# Designing an antibody Fv against a putative quinol monooxygenase

An arginine at the end of a short helix is the most distinctive residue of this site on a putative quinol monooxygenase from Actinomycetes. On one side of it lie helical phenylalanines and a lysine, and on the other a loop rich in glycine and hydrophobic residues. All structures and binding outcomes here are computational predictions, and none has been measured.

Target sequence: MPELAIWATLKVLPGQQEAAEKFFAFSREVLDSEPGTTSFFAVKIDDETYGIFDTFTDEEALKAHIDGPSGKEAVAGRVGTIFVGPPVITNSVVIERGSEGLRS

Starting Fv: VH: QVQLQESGPGLVAPSQSLSITCTVSGFLMLFYILNWVRQPPGKGLEWLGMIDIDGNASYNSALKSRLSISKDNSKSQVFLKMNSLHTDDTARYYCARLYDASLDYWGQGTTVTVSS VL: DIVLTQSPASLSASVGETVTITCRASGNAENYLAWYQQKQGKSPQLLVYYASKLADGVPSRFSGSGSGTQYSLKINSLQPDDFGSYYCQHVYKNILTFGGGTKLEIK

Folding the sequences together gives this model.
Amino acid sequence: MPELAIWATLKVLPGQQEAAEKFFAFSREVLDSEPGTTSFFAVKIDDETYGIFDTFTDEEALKAHIDGPSGKEAVAGRVGTIFVGPPVITNSVVIERGSEGLRS
Amino acid sequence: QVQLQESGPGLVAPSQSLSITCTVSGFLMLFYILNWVRQPPGKGLEWLGMIDIDGNASYNSALKSRLSISKDNSKSQVFLKMNSLHTDDTARYYCARLYDASLDYWGQGTTVTVSS
Amino acid sequence: DIVLTQSPASLSASVGETVTITCRASGNAENYLAWYQQKQGKSPQLLVYYASKLADGVPSRFSGSGSGTQYSLKINSLQPDDFGSYYCQHVYKNILTFGGGTKLEIK
Repeated sequence: MPELAIWATLKVLPGQQEAAEKFFAFSREVLDSEPGTTSFFAVKIDDETYGIFDTFTDEEALKAHIDGPSGKEAVAGRVGTIFVGPPVITNSVVIERGSEGLRS
Repeated sequence: QVQLQESGPGLVAPSQSLSITCTVSGFLMLFYILNWVRQPPGKGLEWLGMIDIDGNASYNSALKSRLSISKDNSKSQVFLKMNSLHTDDTARYYCARLYDASLDYWGQGTTVTVSS
Repeated sequence: DIVLTQSPASLSASVGETVTITCRASGNAENYLAWYQQKQGKSPQLLVYYASKLADGVPSRFSGSGSGTQYSLKINSLQPDDFGSYYCQHVYKNILTFGGGTKLEIK
């Protein structure tokens, strides 16, 4: 079964970069309860835009994450306070993955 | 089903402190910003403050020196404390959940009367 | 902090009429604008969010519109159950504010 991924882009209100980064750190902690989520990367693209790259074991894991407590609903709870609006999400399939610690 | 319920003292003397508890169910409070709102008899709605995941609270600037909002995620409870009460603090006190930049669920509210 | 000014403060209307309530923001509210209905003795209930989106279960005779600093709530074909108070609300970052309210009374 191919590993699945999402690319999510989130716009952040001016001056709310630290709040957004705390939210992403909290999201990382919640992932301990989501065994089907296999990787999580939160990246800063610029002062207004952050990206999230998640990988999942299968479609059920992907749906559980998006619909779960750290996904779409958690972002909706912070629209107007941290985020400009809902995330822009693109689904994808992992075709190649490096091992953890590939670089020393 | 989402529910919020306020519990407070009812009657409080001036100069004392007010403590109100909001107990929530039907959602994981940990992931939502919770708000306190009050309404004096016959008057409009007044926002008091909000509290987020990390326990950081923000307050109505006119009342900030007298307010404290905290929470206990393990008990699904949010707390409002207001010091140095005046008779003008008589109101119905609500807690409400923020979602999509709006307060989508409200408690029934609890009435607090400040009188000697 | 954005200040919200509602008008009118009170309004009398008959069943079947169409009414409009306005909410003016002191700065660009960026469509983070919601409307609430409060019937006497009850908690407020969300009607509209994002300026124009109806909350679940709200009849289509309610509509929100506006942008920038000017927002409106329109109630078509007023029903007996629509009488009560209406509030607009704005949130931005860590501050939430309400308008002063509009009392809608039966004529």

Numbering runs sequentially along each chain, without an antibody numbering scheme. At the start, the target's Arg78 forms a salt bridge with heavy-chain Asp52, and its Lys22 forms one with heavy-chain Asp54. CDR-H3 lies against target Glu73, Ala76 and Val79, while the light chain reaches the loops around target Leu13 and Gly80. Each round is compared with the parent sequence, meaning the best design so far.

## The heavy-chain loops and their light-chain neighbours

Round 1 makes heavy-chain Asp100Leu, in CDR-H3, and scores far above the parent sequence. The aspartate holds target Ala76 only through a hydrogen bond between the two backbones. Leucine keeps that bond and also packs against the alanine, although heavy-chain Tyr32 loses its hydrogen bond to target Glu73 in this model. The likely benefit is that a nonpolar side chain now covers a nonpolar spot, where a carboxylate had no charged partner. Leu100 is carried forward.

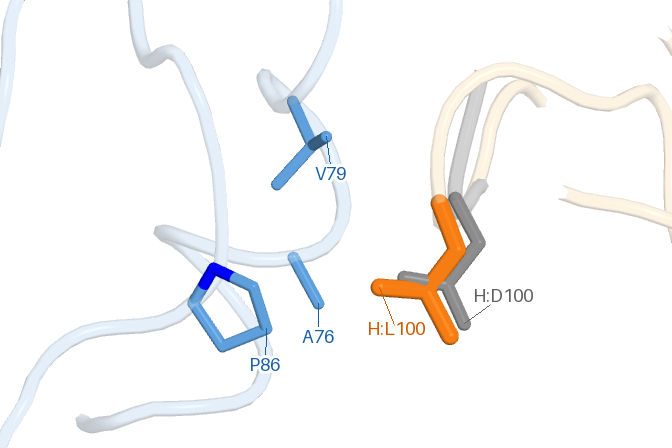
Heavy-chain Asp100Leu near target Ala76, Val79 and Pro86, with the old side chain in gray, the new one in orange and target residues in blue. Here and below, any dashes link polar atoms that lie close in one sampled model; the text counts only contacts that most of the models share.

Round 2 combines heavy-chain Phe31Pro in CDR-H1 with heavy-chain Ile53Tyr in CDR-H2, and the pair scores above the parent sequence. Phe31 spreads across target Phe26, Val30, Pro69, Ser70 and Ala74. Proline retains only the Pro69 and Ala74 packing, along with the backbone hydrogen bond to target Arg78. Tyr53 lies against target Phe23 and Phe26, as the isoleucine does, and an aromatic ring may suit those phenylalanines better. Neither substitution is tested alone, so the credit cannot be divided. Both enter the parent sequence.

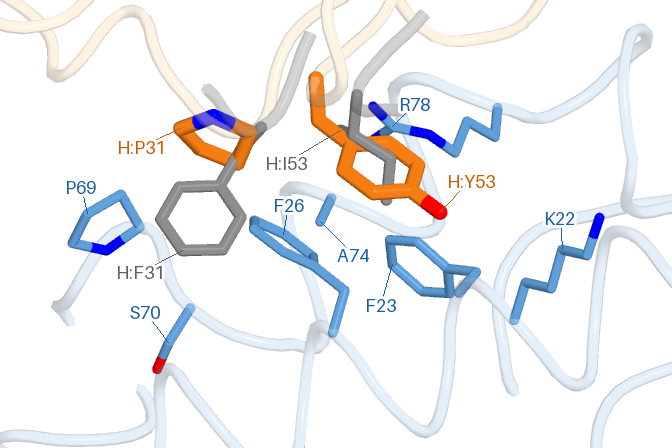
Heavy-chain Phe31Pro and Ile53Tyr, with target Phe23, Phe26, Pro69, Ala74 and Arg78 among the residues drawn.

In round 3, heavy-chain Ala101Tyr together with light-chain Tyr50Val scores far below the parent sequence. Ala101, in CDR-H3, rests on target Val79 and hydrogen bonds to it backbone to backbone. Tyr50, in CDR-L2, has no consistent target contact in this comparison. The variant cannot be placed reliably on the target, so there are no new contacts to read. A large ring may not fit where the main chains meet so closely, but this pair cannot establish that. Both substitutions are dropped.

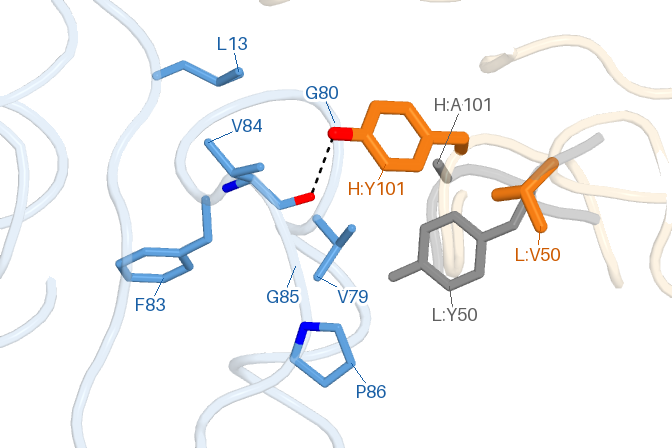
Heavy-chain Ala101Tyr and light-chain Tyr50Val beside target Leu13, Val79, Gly80 and Phe83 through Pro86.

Round 4 tries heavy-chain Pro31Ile, which scores above the parent sequence. Isoleucine preserves the proline's packing on target Pro69 and Ala74 and its backbone hydrogen bond to Arg78, and extends to Gly68 and Glu73. The backbone of neighbouring heavy-chain Leu30 also gains a hydrogen bond to Arg78. A branched aliphatic side chain probably fills this surface more completely, and removing the proline ring may let the loop settle around the arginine. Ile31 is kept.

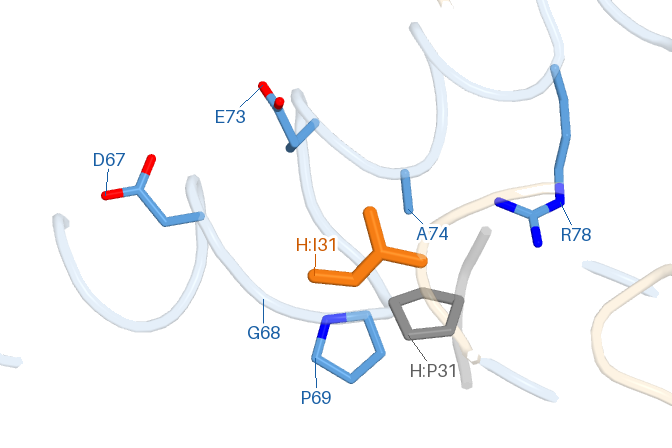
Heavy-chain Pro31Ile with target Asp67, Gly68, Pro69, Glu73, Ala74 and Arg78.

With light-chain Val91Tyr in CDR-L3, round 5 scores below the parent sequence. The valine only grazes target Gly80 and Thr81, whereas tyrosine packs on Gly80 and hydrogen bonds to Thr81. The heavy-chain contacts shift too: Tyr53 gains packing on target Arg78, and Leu100 on Val79 and Pro86. Meanwhile heavy-chain Leu30, Ile31 and Ile33 lose their packing on target Phe26, Gly68 and Arg78, respectively. The larger ring may win its local contacts at the expense of how CDR-H1 sits. Val91 stays.

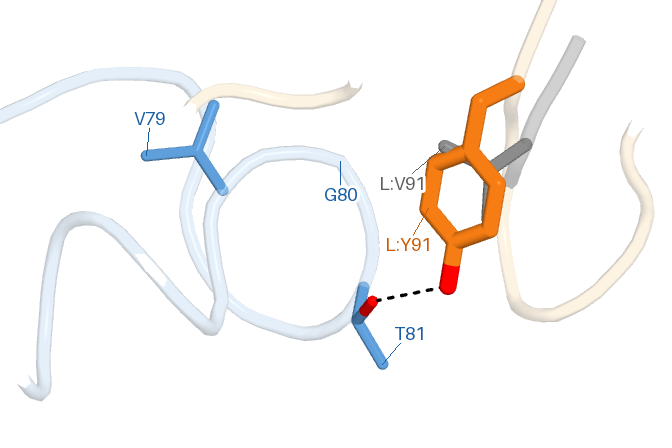
Light-chain Val91Tyr next to target Val79, Gly80 and Thr81.

## Around the target's Glu73 and Val79

Heavy-chain Tyr32Phe, the CDR-H1 substitution of round 6, scores about level with the parent sequence. In the parent, the tyrosine packs on target Glu73 and hydrogen bonds to it. Phenylalanine lacks the hydroxyl, leaves Glu73 and only brushes Arg78. Elsewhere, heavy-chain Leu30 picks up target Pro69 and heavy-chain Leu100 picks up Pro86. Either the hydrogen bond is worth little, as is common when water competes for both partners, or the added packing offsets it. The substitution is not adopted.

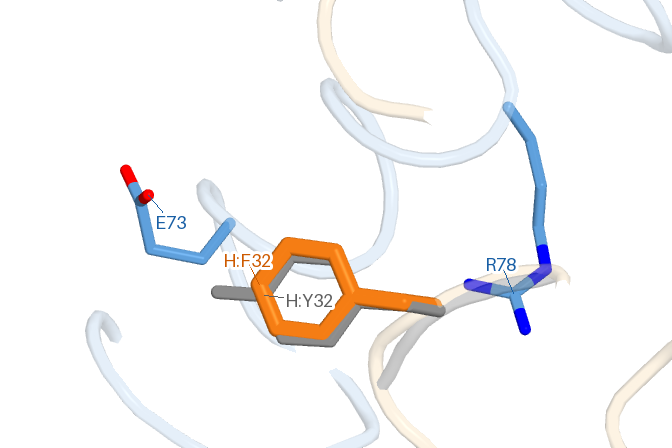
Heavy-chain Tyr32Phe with target Glu73 and Arg78.

Round 7 brings light-chain Tyr50Met and scores much the same as the parent sequence. In the current parent, Tyr50 packs on target Val79. Methionine does likewise, and heavy-chain Leu100 gains a contact with that valine. A flexible nonpolar chain apparently serves as well as a ring here, but with no gain Tyr50 remains.

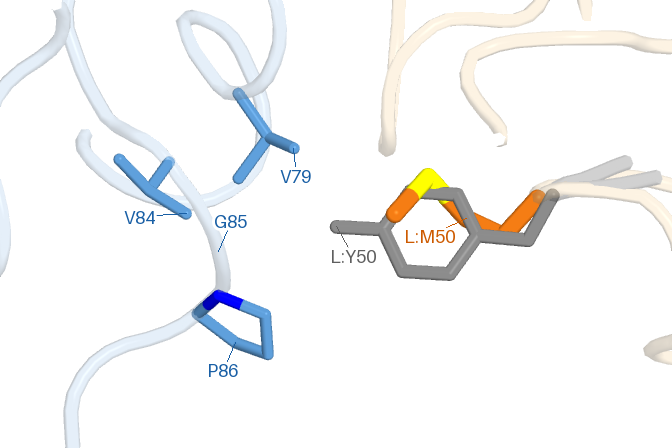
Light-chain Tyr50Met facing target Val79, Val84, Gly85 and Pro86.

## CDR-H2 and the loops across the site

Round 8 pairs heavy-chain Asp54Ala with light-chain Tyr92Ser and scores far below the parent sequence. Alanine cannot replace the salt bridge from Asp54 to target Lys22 and makes no lasting contact. In CDR-L3, serine gives up the tyrosine's packing on target Leu13 and merely skims Gly80. Heavy-chain Asp52, though unchanged, also loses its salt bridge to Arg78. New packing by heavy-chain Leu30 on target Pro69 and heavy-chain Tyr53 on Arg78 evidently does not compensate. With losses on both chains, neither substitution can be singled out, and both are discarded.

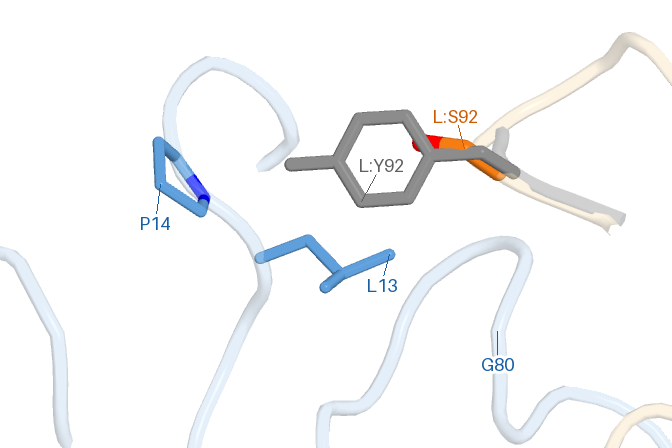
Light-chain Tyr92Ser near target Leu13, Pro14 and Gly80.

Round 9, heavy-chain Asp52Gln plus Leu100Arg, also scores far below the parent sequence. Neutral glutamine loses the salt bridge to target Arg78 and finds no stable replacement. Arg100 keeps the backbone hydrogen bond to target Ala76 but not the leucine's packing, so it resembles the original aspartate. Heavy-chain Tyr32 also loses its hydrogen bond to target Glu73, and heavy-chain Ile33 its packing on Arg78. Both the lost charge pair and the lost nonpolar cover plausibly contribute, and the parent is unchanged.

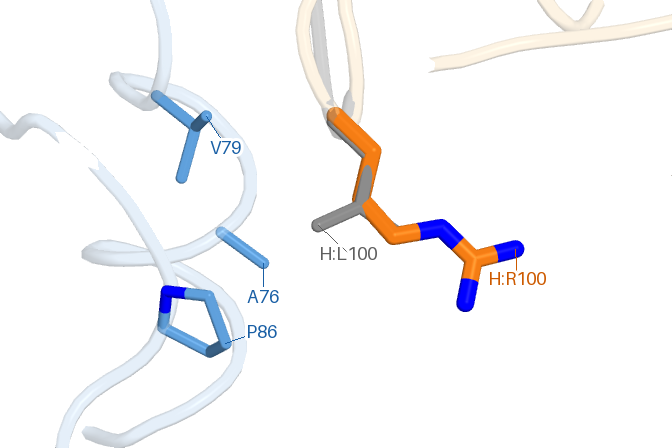
Heavy-chain Leu100Arg with target Ala76, Val79 and Pro86.

For round 10, heavy-chain Tyr32Asp and light-chain Tyr50Met together score about even with the parent sequence. Met50 again takes over the packing on target Val79. Asp32 gives up the tyrosine's contacts with target Glu73 and sits at the fringe of Arg78 without forming a salt bridge. Heavy-chain Ile31 trades target Gly68 and Glu73 for Phe26, and heavy-chain Leu30 loses its backbone bond to Arg78. Since Met50 alone makes little difference, position 32 appears tolerant even of a small acid. Neither substitution is kept.

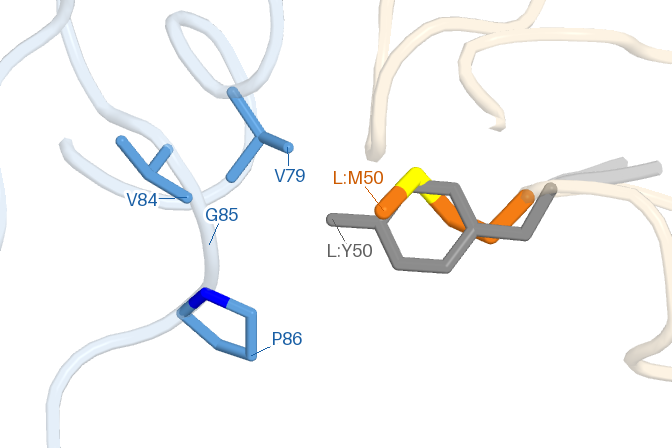
Light-chain Tyr50Met alongside target Val79 and the stretch from Val84 to Pro86.

Light-chain Tyr50Phe in round 11 scores neither appreciably above nor below the parent sequence. Phenylalanine packs on target Val79 just as tyrosine does, which suggests that the hydroxyl adds little. The tyrosine is retained.

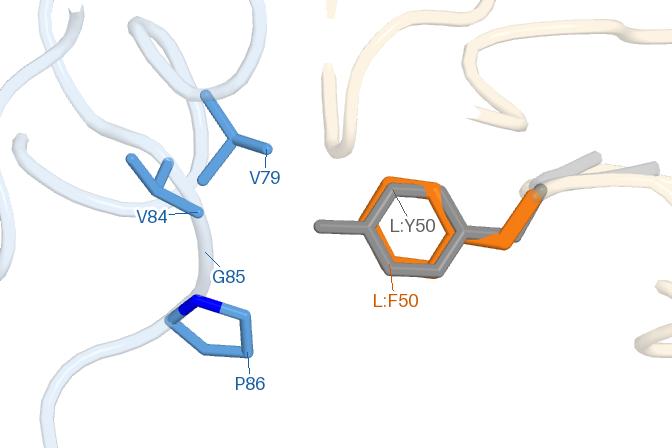
Light-chain Tyr50Phe with target Val79, Val84, Gly85 and Pro86.

Round 12 combines heavy-chain Asp52Leu with light-chain Tyr50Arg, and the result scores far below the parent sequence. Leucine has roughly the shape of aspartate but no charge, and the salt bridge to target Arg78 disappears, although heavy-chain Tyr53 now packs on that arginine. Arg50 makes only glancing contact with target Val79, Val84, Gly85 and Pro86, a surface with no acid to pair with. Rounds 8, 9 and 12 all lose the Asp52 salt bridge, which points to its importance, though none isolates it. Both substitutions are left behind.

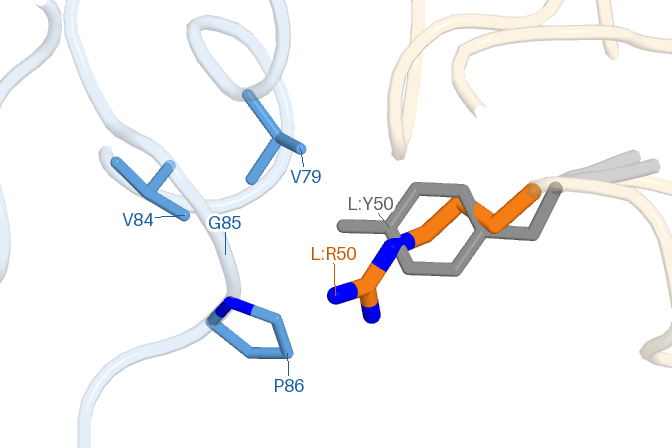
Light-chain Tyr50Arg beside target Val79, Val84, Gly85 and Pro86.

## CDR-H3 and CDR-L3 along the target's helix and loop

In round 13, heavy-chain Ala101Leu on its own scores far below the parent sequence. The alanine packs on target Val79 and bonds to its backbone, whereas the leucine variant yields no trustworthy bound arrangement. Taken with round 3, this suggests that there is little room for more than a methyl group. Ala101 stays.

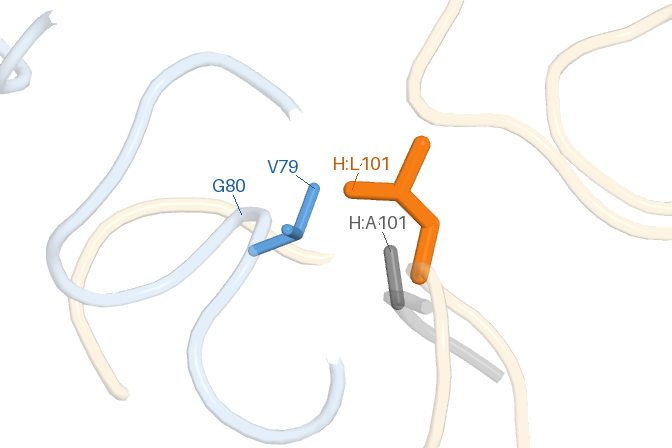
Heavy-chain Ala101Leu next to target Val79 and Gly80.

Round 14 introduces light-chain Val91Pro and scores far below the parent sequence. The valine's faint contact with target Gly80 and Thr81 vanishes, and adjacent light-chain Tyr92 comes off target Leu13. So faint a contact hardly explains the drop. More likely, proline distorts CDR-L3, and valine's role is to support the loop without the bulk of tyrosine. The substitution is rejected.

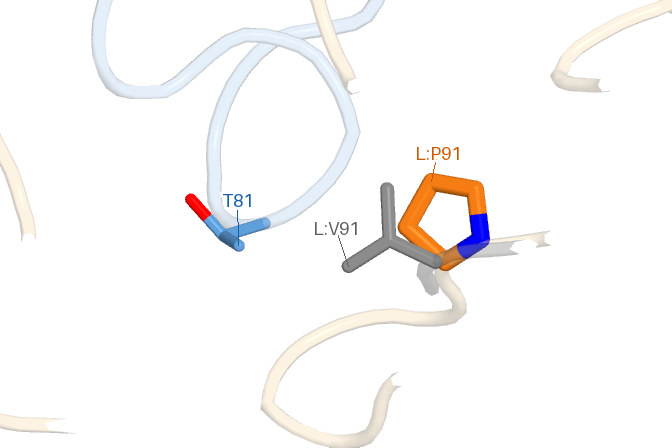
Light-chain Val91Pro near target Thr81.

Heavy-chain Tyr99Leu, in round 15, scores on a par with the parent sequence. This CDR-H3 tyrosine hydrogen bonds to target Glu73 and packs on both Glu73 and Ala76, while leucine keeps only the Ala76 contact. As at heavy-chain position 32, a bond to Glu73 seems dispensable, at least when removed singly. Tyr99 is left in place.

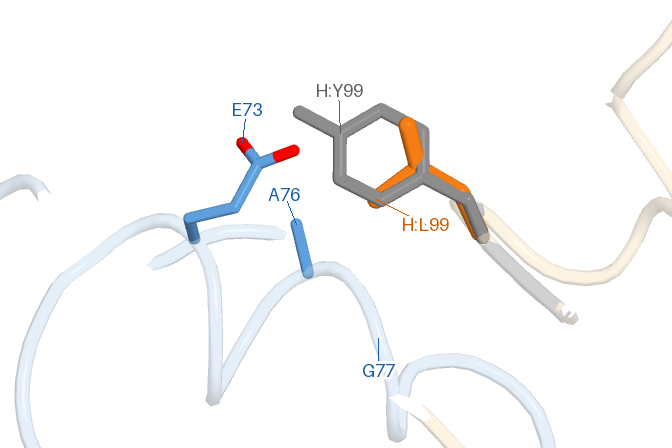
Heavy-chain Tyr99Leu with target Glu73, Ala76 and Gly77.

## The resulting interface

The best design overall is the one from round 4, which differs from the start by heavy-chain Phe31Ile, Ile53Tyr and Asp100Leu. It scores far above the starting Fv, and its interface is predicted with confidence.

Final Fv: VH: QVQLQESGPGLVAPSQSLSITCTVSGFLMLIYILNWVRQPPGKGLEWLGMIDYDGNASYNSALKSRLSISKDNSKSQVFLKMNSLHTDDTARYYCARLYLASLDYWGQGTTVTVSS VL: DIVLTQSPASLSASVGETVTITCRASGNAENYLAWYQQKQGKSPQLLVYYASKLADGVPSRFSGSGSGTQYSLKINSLQPDDFGSYYCQHVYKNILTFGGGTKLEIK

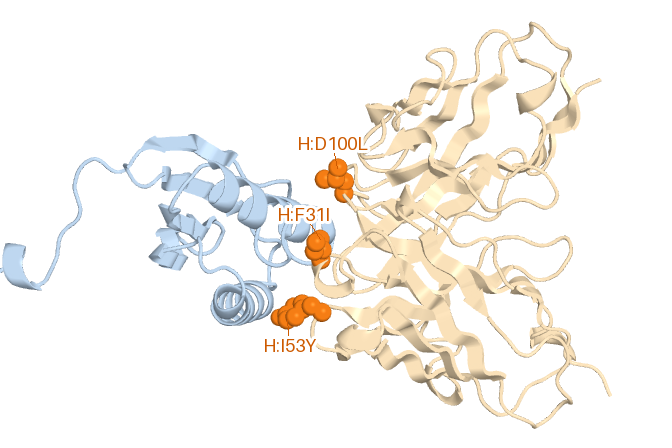
The whole final complex, with the target in pale blue, the binder in pale orange and side chains that differ from the start as orange spheres.

The predictions favor a binder that surrounds target Arg78 with an acid at heavy-chain 52, backbone hydrogen bonds from CDR-H1 and packing from heavy-chain Ile33. They favor branched aliphatic side chains at heavy-chain 31, against target Pro69 and Ala74, and at heavy-chain 100, against Ala76. Heavy-chain 101 should stay small where it meets the backbone of target Val79.

With less direct support, they favor heavy-chain Tyr53 against target Phe23 and Phe26, where the final model adds a hydrogen bond to the Phe23 backbone. The same caution applies to heavy-chain Asp54 opposite target Lys22 and light-chain Tyr92 on target Leu13. Light-chain Tyr32 and Lys93 hydrogen bond to the backbone of the target's loops but are never varied.

Heavy-chain 32 and 99 look permissive, and light-chain 50 accepts tyrosine, phenylalanine or methionine against target Val79. The changes the predictions argue against are bulk at heavy-chain 101, tyrosine or proline at light-chain 91, charge at heavy-chain 100 and, probably, any substitution that breaks the salt bridge to target Arg78.